# A nanobody against a resolvase N-terminal domain

The target is the N-terminal domain of a resolvase from Actinomycetes.

Target sequence: MGLIHAWRMQRLVSDARTAFERGDLTFIAGFDIDTRRRVSMKQIRREIDLIINAVEPIGWECVSVEPFLASVKIDFLRQS

Starting nanobody, numbered sequentially rather than by an antibody scheme: QVQLVESGGGLVQAGDSLTLSCAASGRTSDIRISGWFRQHPGKEREFVASIRWSDGSTYYADSVKGRFTISRDDVKNMVYLQMNSLKPEDTAVYYCAAVEMSTYGGTIRLKTYWGQGTQVTVSS

Co-folded model of the target and the binder:
Amino acid sequence: MGLIHAWRMQRLVSDARTAFERGDLTFIAGFDIDTRRRVSMKQIRREIDLIINAVEPIGWECVSVEPFLASVKIDFLRQS
Amino acid sequence: QVQLVESGGGLVQAGDSLTLSCAASGRTSDIRISGWFRQHPGKEREFVASIRWSDGSTYYADSVKGRFTISRDDVKNMVYLQMNSLKPEDTAVYYCAAVEMSTYGGTIRLKTYWGQGTQVTVSS
């Protein structure tokens, strides 16, 4: 089961495309982990990979993944 | 820390050319991408051009393609914006930007630095 809802993924990709088209040099994505549920590190890594694979083809490069409390922050740098 | 200083702005006529310069000082070895942005009166800052430091690849806003050229002098830590065929709608404050990617405490950090801006005014 994915940690991020399909609607939220579509919105994240739309935001990444908008940021790229307006010329932003960086883009920050992330998701929250529902602490009321048991979530494995394998599921978290899979969600990170899904986001990276959806965002990088737009023109971004993932340069950092940072866990913070019950959320994950993924930093992207404009590739070109 | 990185400091950016723009120069080369001024008042010109439509059709003229102008070159903006951006001098980077401080810890410049961690800069990965530089760019130029501009801000028209009463509007948000908008992207003009960017250049990736690793391979020199460039990207331009549609409104300036074919007229503006971004370039970099890696020895002098300078970034340039050559502006040709200037139009009154190019009138704005132009800002140099640079993104530093550094490691601090084992964590990768991205930080964007901005210059103070240089005014370009294009009269018809």

All structures and effects on binding described here are computed predictions, not measurements.

## The CDR2 arginine and the CDR3 side chains

The first variant carries R52I. In CDR2 of the binder, R52 forms a salt bridge with target E61, hydrogen-bonds to the backbone of target R78 and Q79, and rests against Q79. On this prediction, R52I would make binding much weaker. The variant has no reliable docked position, probably because isoleucine supplies neither the charge nor the hydrogen-bond donors. The starting design remains the current lead.

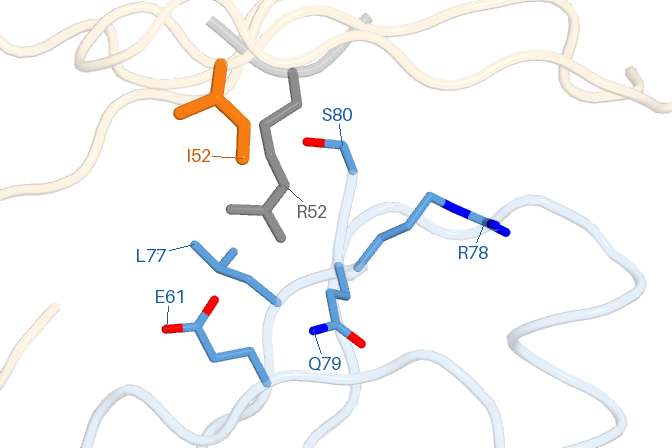
R52I near target E61, R78 and Q79, with the old side chain gray, the new one orange and target residues blue. The close-ups each come from a single predicted structure, whose polar contacts are dashed; the text follows the consensus of the predictions, so the two can differ.

L110A shortens a CDR3 leucine that lies against target T26 and V63. Computationally, this variant binds less well than the current lead. Its placement is uncertain, and a methyl group is probably too small to cover those strand residues.

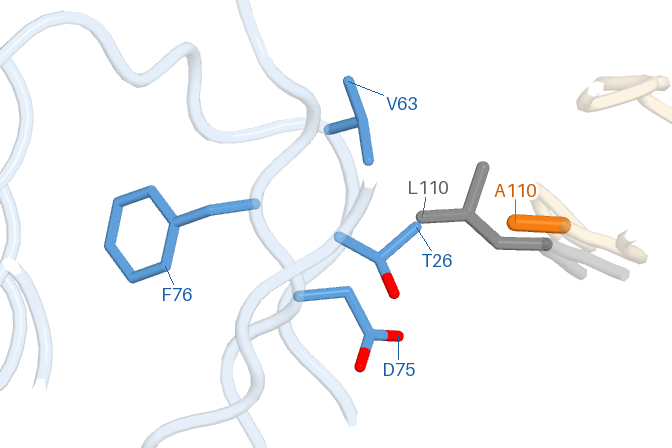
L110A with target T26, V63 and D75.

V99K replaces a CDR3 valine nestled against target L25, T26 and L77. Predicted binding drops sharply, and no clear binding mode emerges. A long, charged side chain seems ill suited to this largely nonpolar patch.

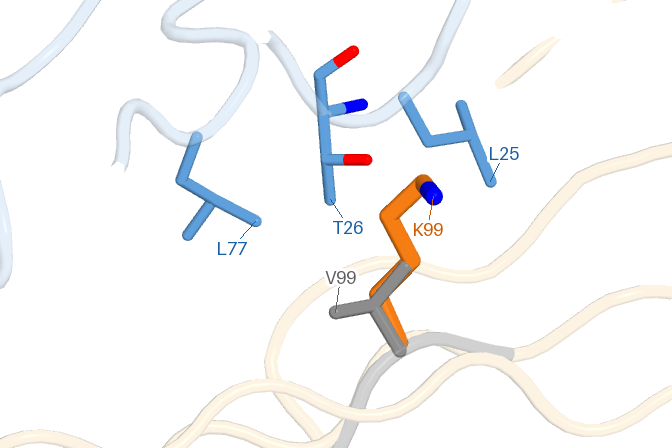
V99K, overlaid on the earlier pose, with target L25, T26 and L77.

## CDR1 and CDR2

I33T/S57D alters a CDR1 isoleucine that contacts target L25, L77 and R78, and a CDR2 serine that only grazes target Q79 and S80. The pair is predicted to weaken binding, leaving the pose uncertain. Lost hydrophobic surface at binder position 33 could be responsible, as could the new charge at 57.

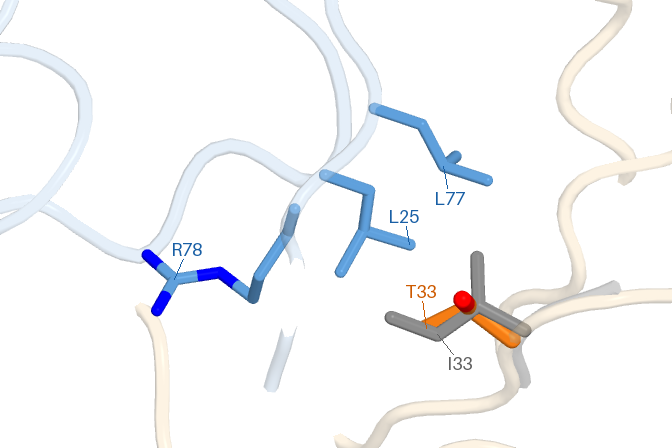
The I33T substitution with target L25, L77 and R78.

R52Y puts tyrosine in place of the arginine that links target E61 to the backbone of R78 and Q79. In the calculation, this variant compares very poorly with the current lead and does not dock convincingly. Tyrosine can donate a hydrogen bond, but it cannot form the salt bridge, which may be the greater need.

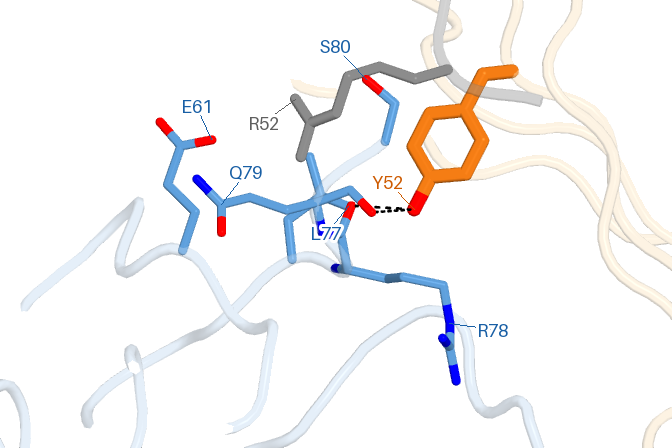
R52Y with target E61, R78 and Q79.

S54D changes a CDR2 serine that has no consistent contact with the target. Predicted binding rises, and the variant becomes the current lead. The aspartate makes no consistent contact either, so the interface does not explain the gain. An effect on loop shape is one possibility.

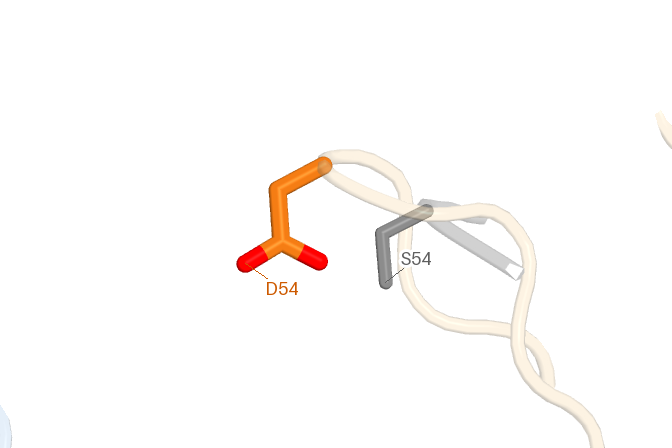
S54D, with no target residue close enough to be drawn.

S50D introduces an acid at a CDR2 serine that brushes target L25 and R78. On this prediction, it would make binding far weaker, and the complex loses its defined arrangement. The nearby target arginine might seem a natural partner, but a carboxylate beside L25 may shed its water without reaching a compensating charge.

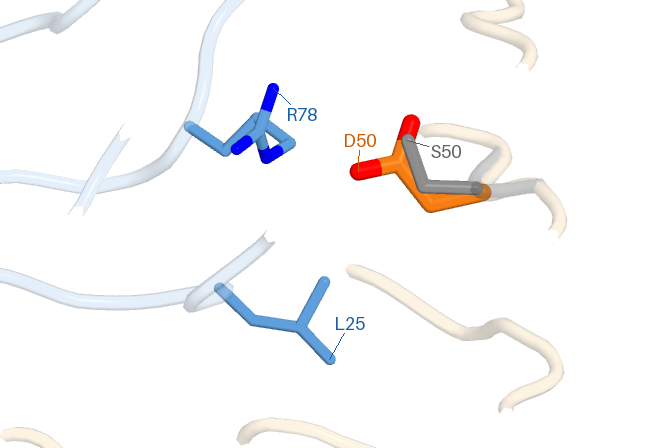
S50D, overlaid on the earlier pose, with target L25 and R78.

R32N replaces a CDR1 arginine that leans on target L77. Computationally, the variant binds much less favorably than the current lead, with no dependable pose. Asparagine probably lacks the reach to cover the leucine, and the loss of positive charge may also matter.

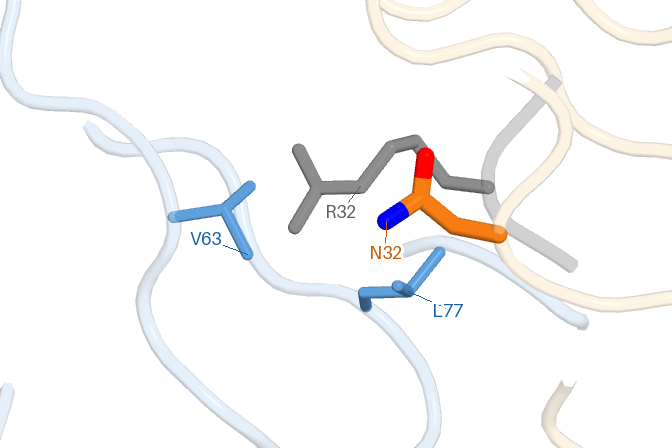
R32N with target V63 and L77.

## CDR3 along the target's strands

L110K exchanges the binder leucine, which in the current lead touches target T26, V63 and D75, for lysine. Modelled binding falls steeply, and the variant cannot be placed with confidence. Although D75 offers an opposite charge, the result suggests that nonpolar packing against T26 and V63 matters more.

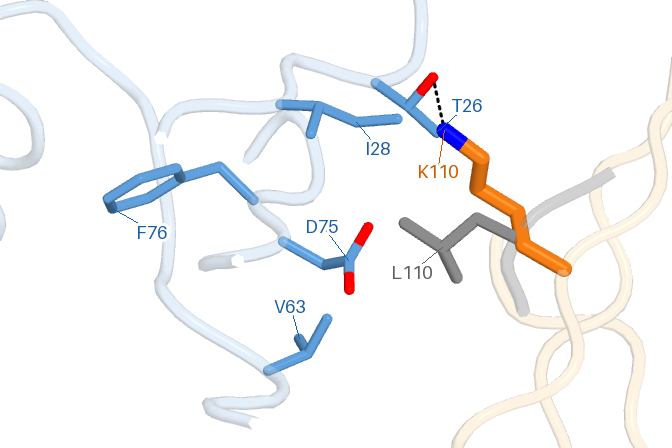
L110K with target T26, V63 and D75.

D30G/I108T combines a substitution in CDR1, where D30 has no lasting target contact, with one in CDR3, where I108 rests on target S64. Together they are predicted to strengthen binding, and this variant becomes the current lead. G30 still makes no lasting contact. T108 keeps S64, reaches target E66, and hydrogen-bonds to that glutamate, including through the backbone. A small hydroxyl-bearing residue plausibly suits this polar stretch, although the credit cannot be divided between the two substitutions.

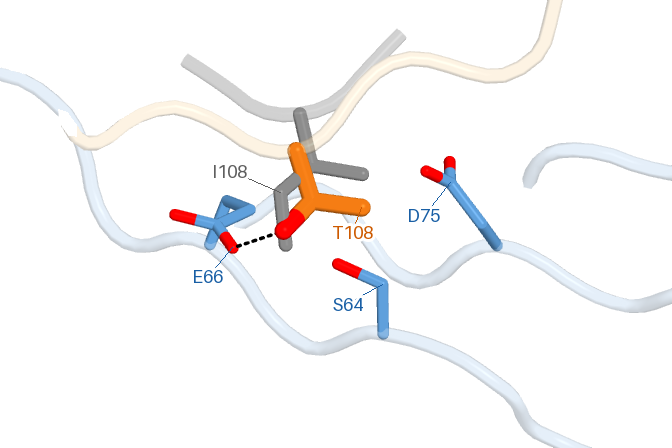
The I108T substitution with target S64, E66 and D75.

V99L adds one carbon to the binder valine that sits against target L25, T26 and L77. Predicted binding drops sharply, and no trustworthy pose remains. Since both leucine and lysine fare badly here, the site appears to select for a compact shape, and hydrophobicity alone is not enough.

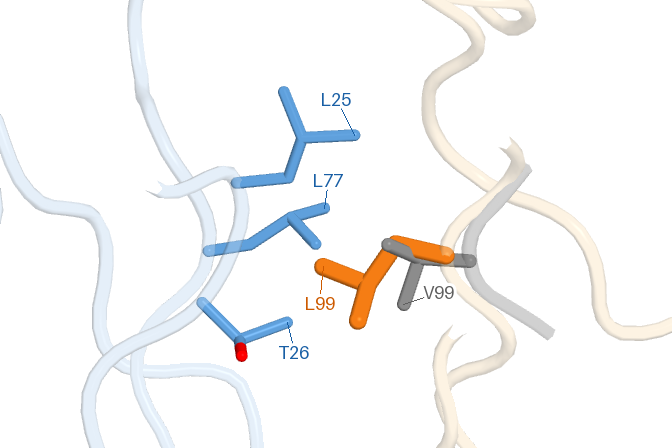
V99L, overlaid on the earlier pose, with target L25, T26 and L77.

## Around target E61 and V63

S34A removes the hydroxyl from a CDR1 serine that does not regularly touch the target. On this prediction, binding would be about the same. A34 also stays out of contact, while binder D54 comes close to the like-charged target E61 without an evident net cost. The substitution is not carried forward.

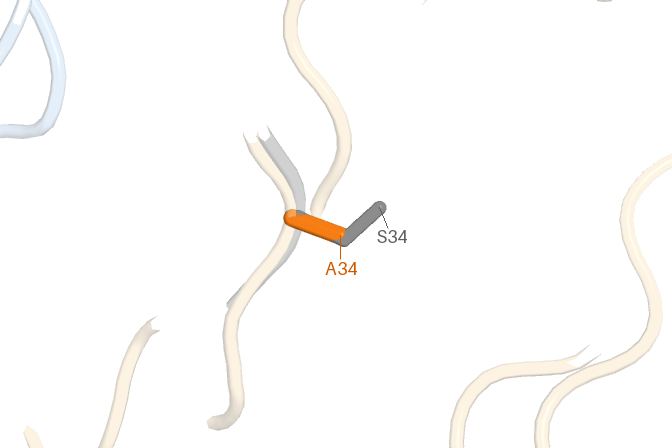
S34A, with no target residue close enough to be drawn.

I33V/R52E trims the binder isoleucine lying on target L25, L77 and R78, and reverses the charge of the arginine paired with target E61. Computationally, this variant binds far less well than the current lead and has no settled position. Repulsion between binder E52 and target E61 is a likely cause, but the effect of I33V cannot be read separately.

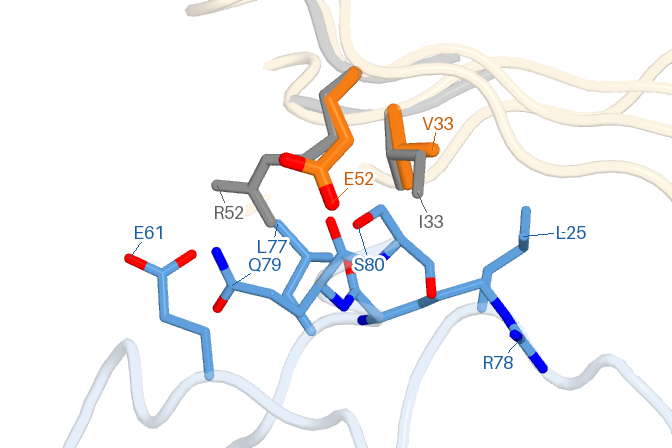
I33V/R52E, overlaid on the earlier pose, with target L25, E61, L77 and R78.

M101Q/T108I replaces the CDR3 methionine that covers target V63 and reverts the threonine that hydrogen-bonds to target E66. Predicted binding stays roughly level. Q101 only skims V63, and I108 keeps S64 but gives up E66. Binder F37 and L110 also lose contact with target G23 and T26, respectively, while binder R32 gains a salt bridge with target E61. That bridge may offset the losses, and the result cautions against treating the hydrogen bonds of T108 as essential. The current lead is unchanged.

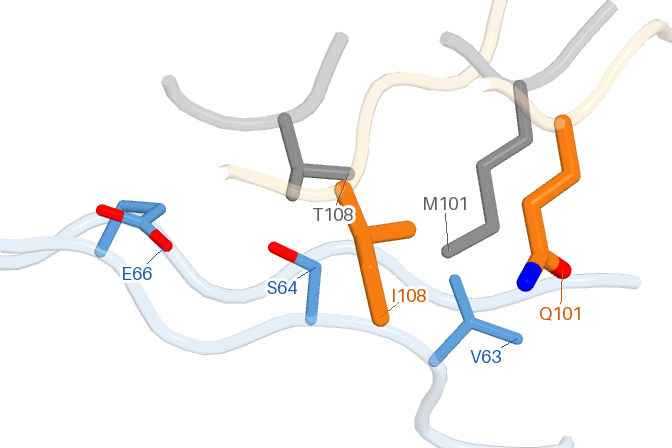
M101Q/T108I with target V63, S64 and E66.

R52W places tryptophan where the binder arginine engages target E61, Q79 and the R78 backbone. Binding is predicted to be much weaker, again without a credible pose. With aliphatic and aromatic replacements faring alike, bulk seems unable to stand in for arginine's charge and hydrogen bonding.

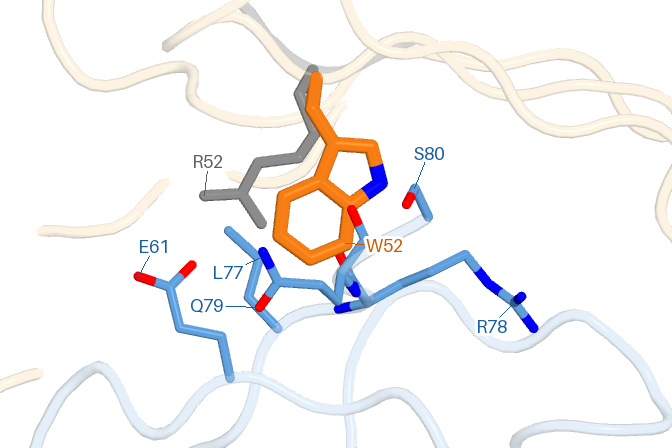
R52W, overlaid on the earlier pose, with target E61, R78 and Q79.

## The target's C-terminal end and the adjoining surface

D55S removes an acid from CDR2, at a position with no persistent target contact. Computationally, the variant binds more favorably than the current lead and takes its place. S55 makes no persistent contact itself, but binder S50 now hydrogen-bonds to the backbone of target S80, and binder S57 settles against the same residue. In CDR3, T108 loses a hydrogen bond to target E66 and L110 leaves target D75. The gain is probably indirect: relieving the adjacent negative charges of D54 and D55 may let CDR2 sit better against the target's tail.

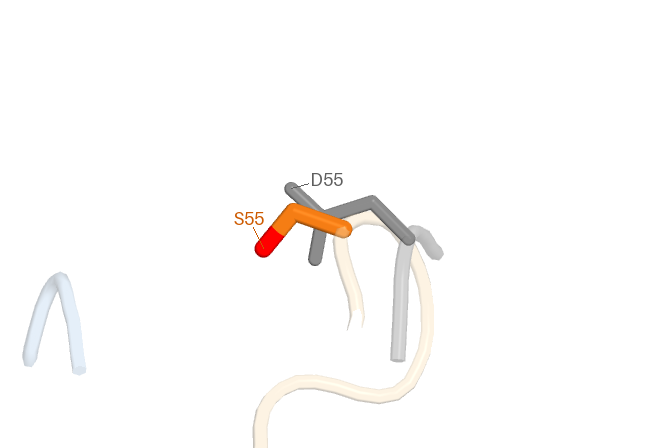
D55S, with no target residue close enough to be drawn.

I33Y/G106H enlarges both the CDR1 isoleucine on target L25, L77 and R78 and a CDR3 glycine that lightly touches target E66. Modelled binding falls steeply. Y33 keeps the isoleucine's partners and adds hydrogen bonds to the backbone of target R78 and S80, while H106 has no stable contact. Binder F47 gains target R22, and binder Y59 shifts from target F20 to R78. Binder S50 loses its bond to target S80, and V99 loses target L77. The larger ring may displace its neighbors, though losing the glycine could also distort CDR3. New hydrogen bonds evidently do not guarantee a better prediction.

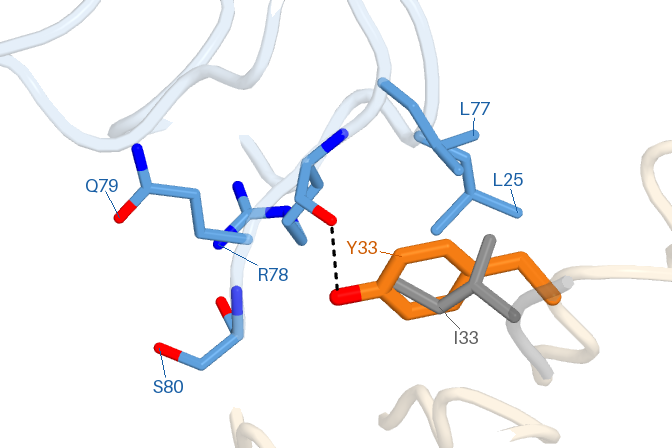
The I33Y substitution with target L25, L77, R78 and S80.

L110S puts a small polar residue in place of the binder leucine on target T26 and V63. On this prediction, binding would be far weaker. S110 holds no steady contact, and binder S57 comes away from target S80. Alanine, lysine and serine all do worse than leucine, which points to a need for a sizeable nonpolar side chain.

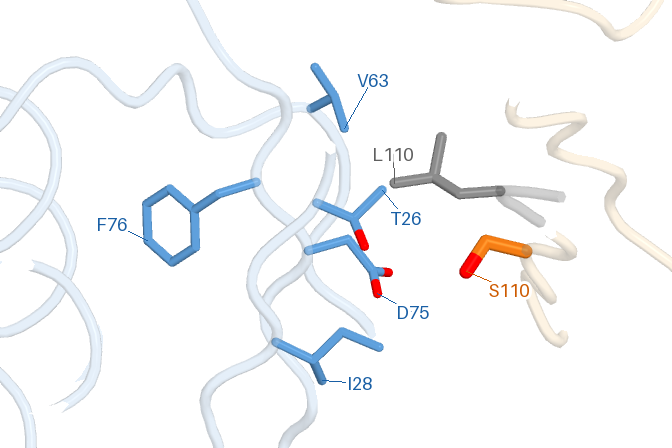
L110S with target T26, V63 and D75.

## The assembled interface

The best design carries D30G/S54D/D55S/I108T. It has a confidently modelled interface and is predicted to bind far better than the starting nanobody.

Final sequence: QVQLVESGGGLVQAGDSLTLSCAASGRTSGIRISGWFRQHPGKEREFVASIRWDSGSTYYADSVKGRFTISRDDVKNMVYLQMNSLKPEDTAVYYCAAVEMSTYGGTTRLKTYWGQGTQVTVSS

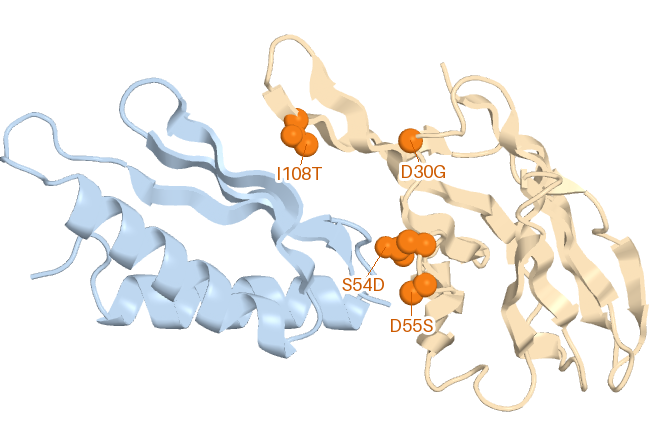
The final complex, with the target pale blue, the binder pale orange and side chains that differ from the start as orange spheres.

The predictions favor a binder that covers the nonpolar surface around target L25, T26, V63 and L77 with closely fitted side chains: compact valine at 99 and leucine at 110. Isoleucine at 33 shares this surface, although it is never varied alone. Binder F37, F47 and Y59 add contacts with target L25, G23 and F20, respectively, but their alternatives are untested.

At the polar edge, the predictions favor arginine at binder position 52, joining target E61 to the R78 backbone, and arginine at 32, which in the final design both covers L77 and pairs with E61. Serine at 50 suits the backbone of target S80. Binder positions 101 and 108 appear more tolerant, and the gains all involve loop positions without steady target contact: 54, 55 and, together with 108, position 30.

The predictions argue against replacing either arginine, placing an acid at binder position 50, lengthening the side chain at 99, or making position 110 small or charged.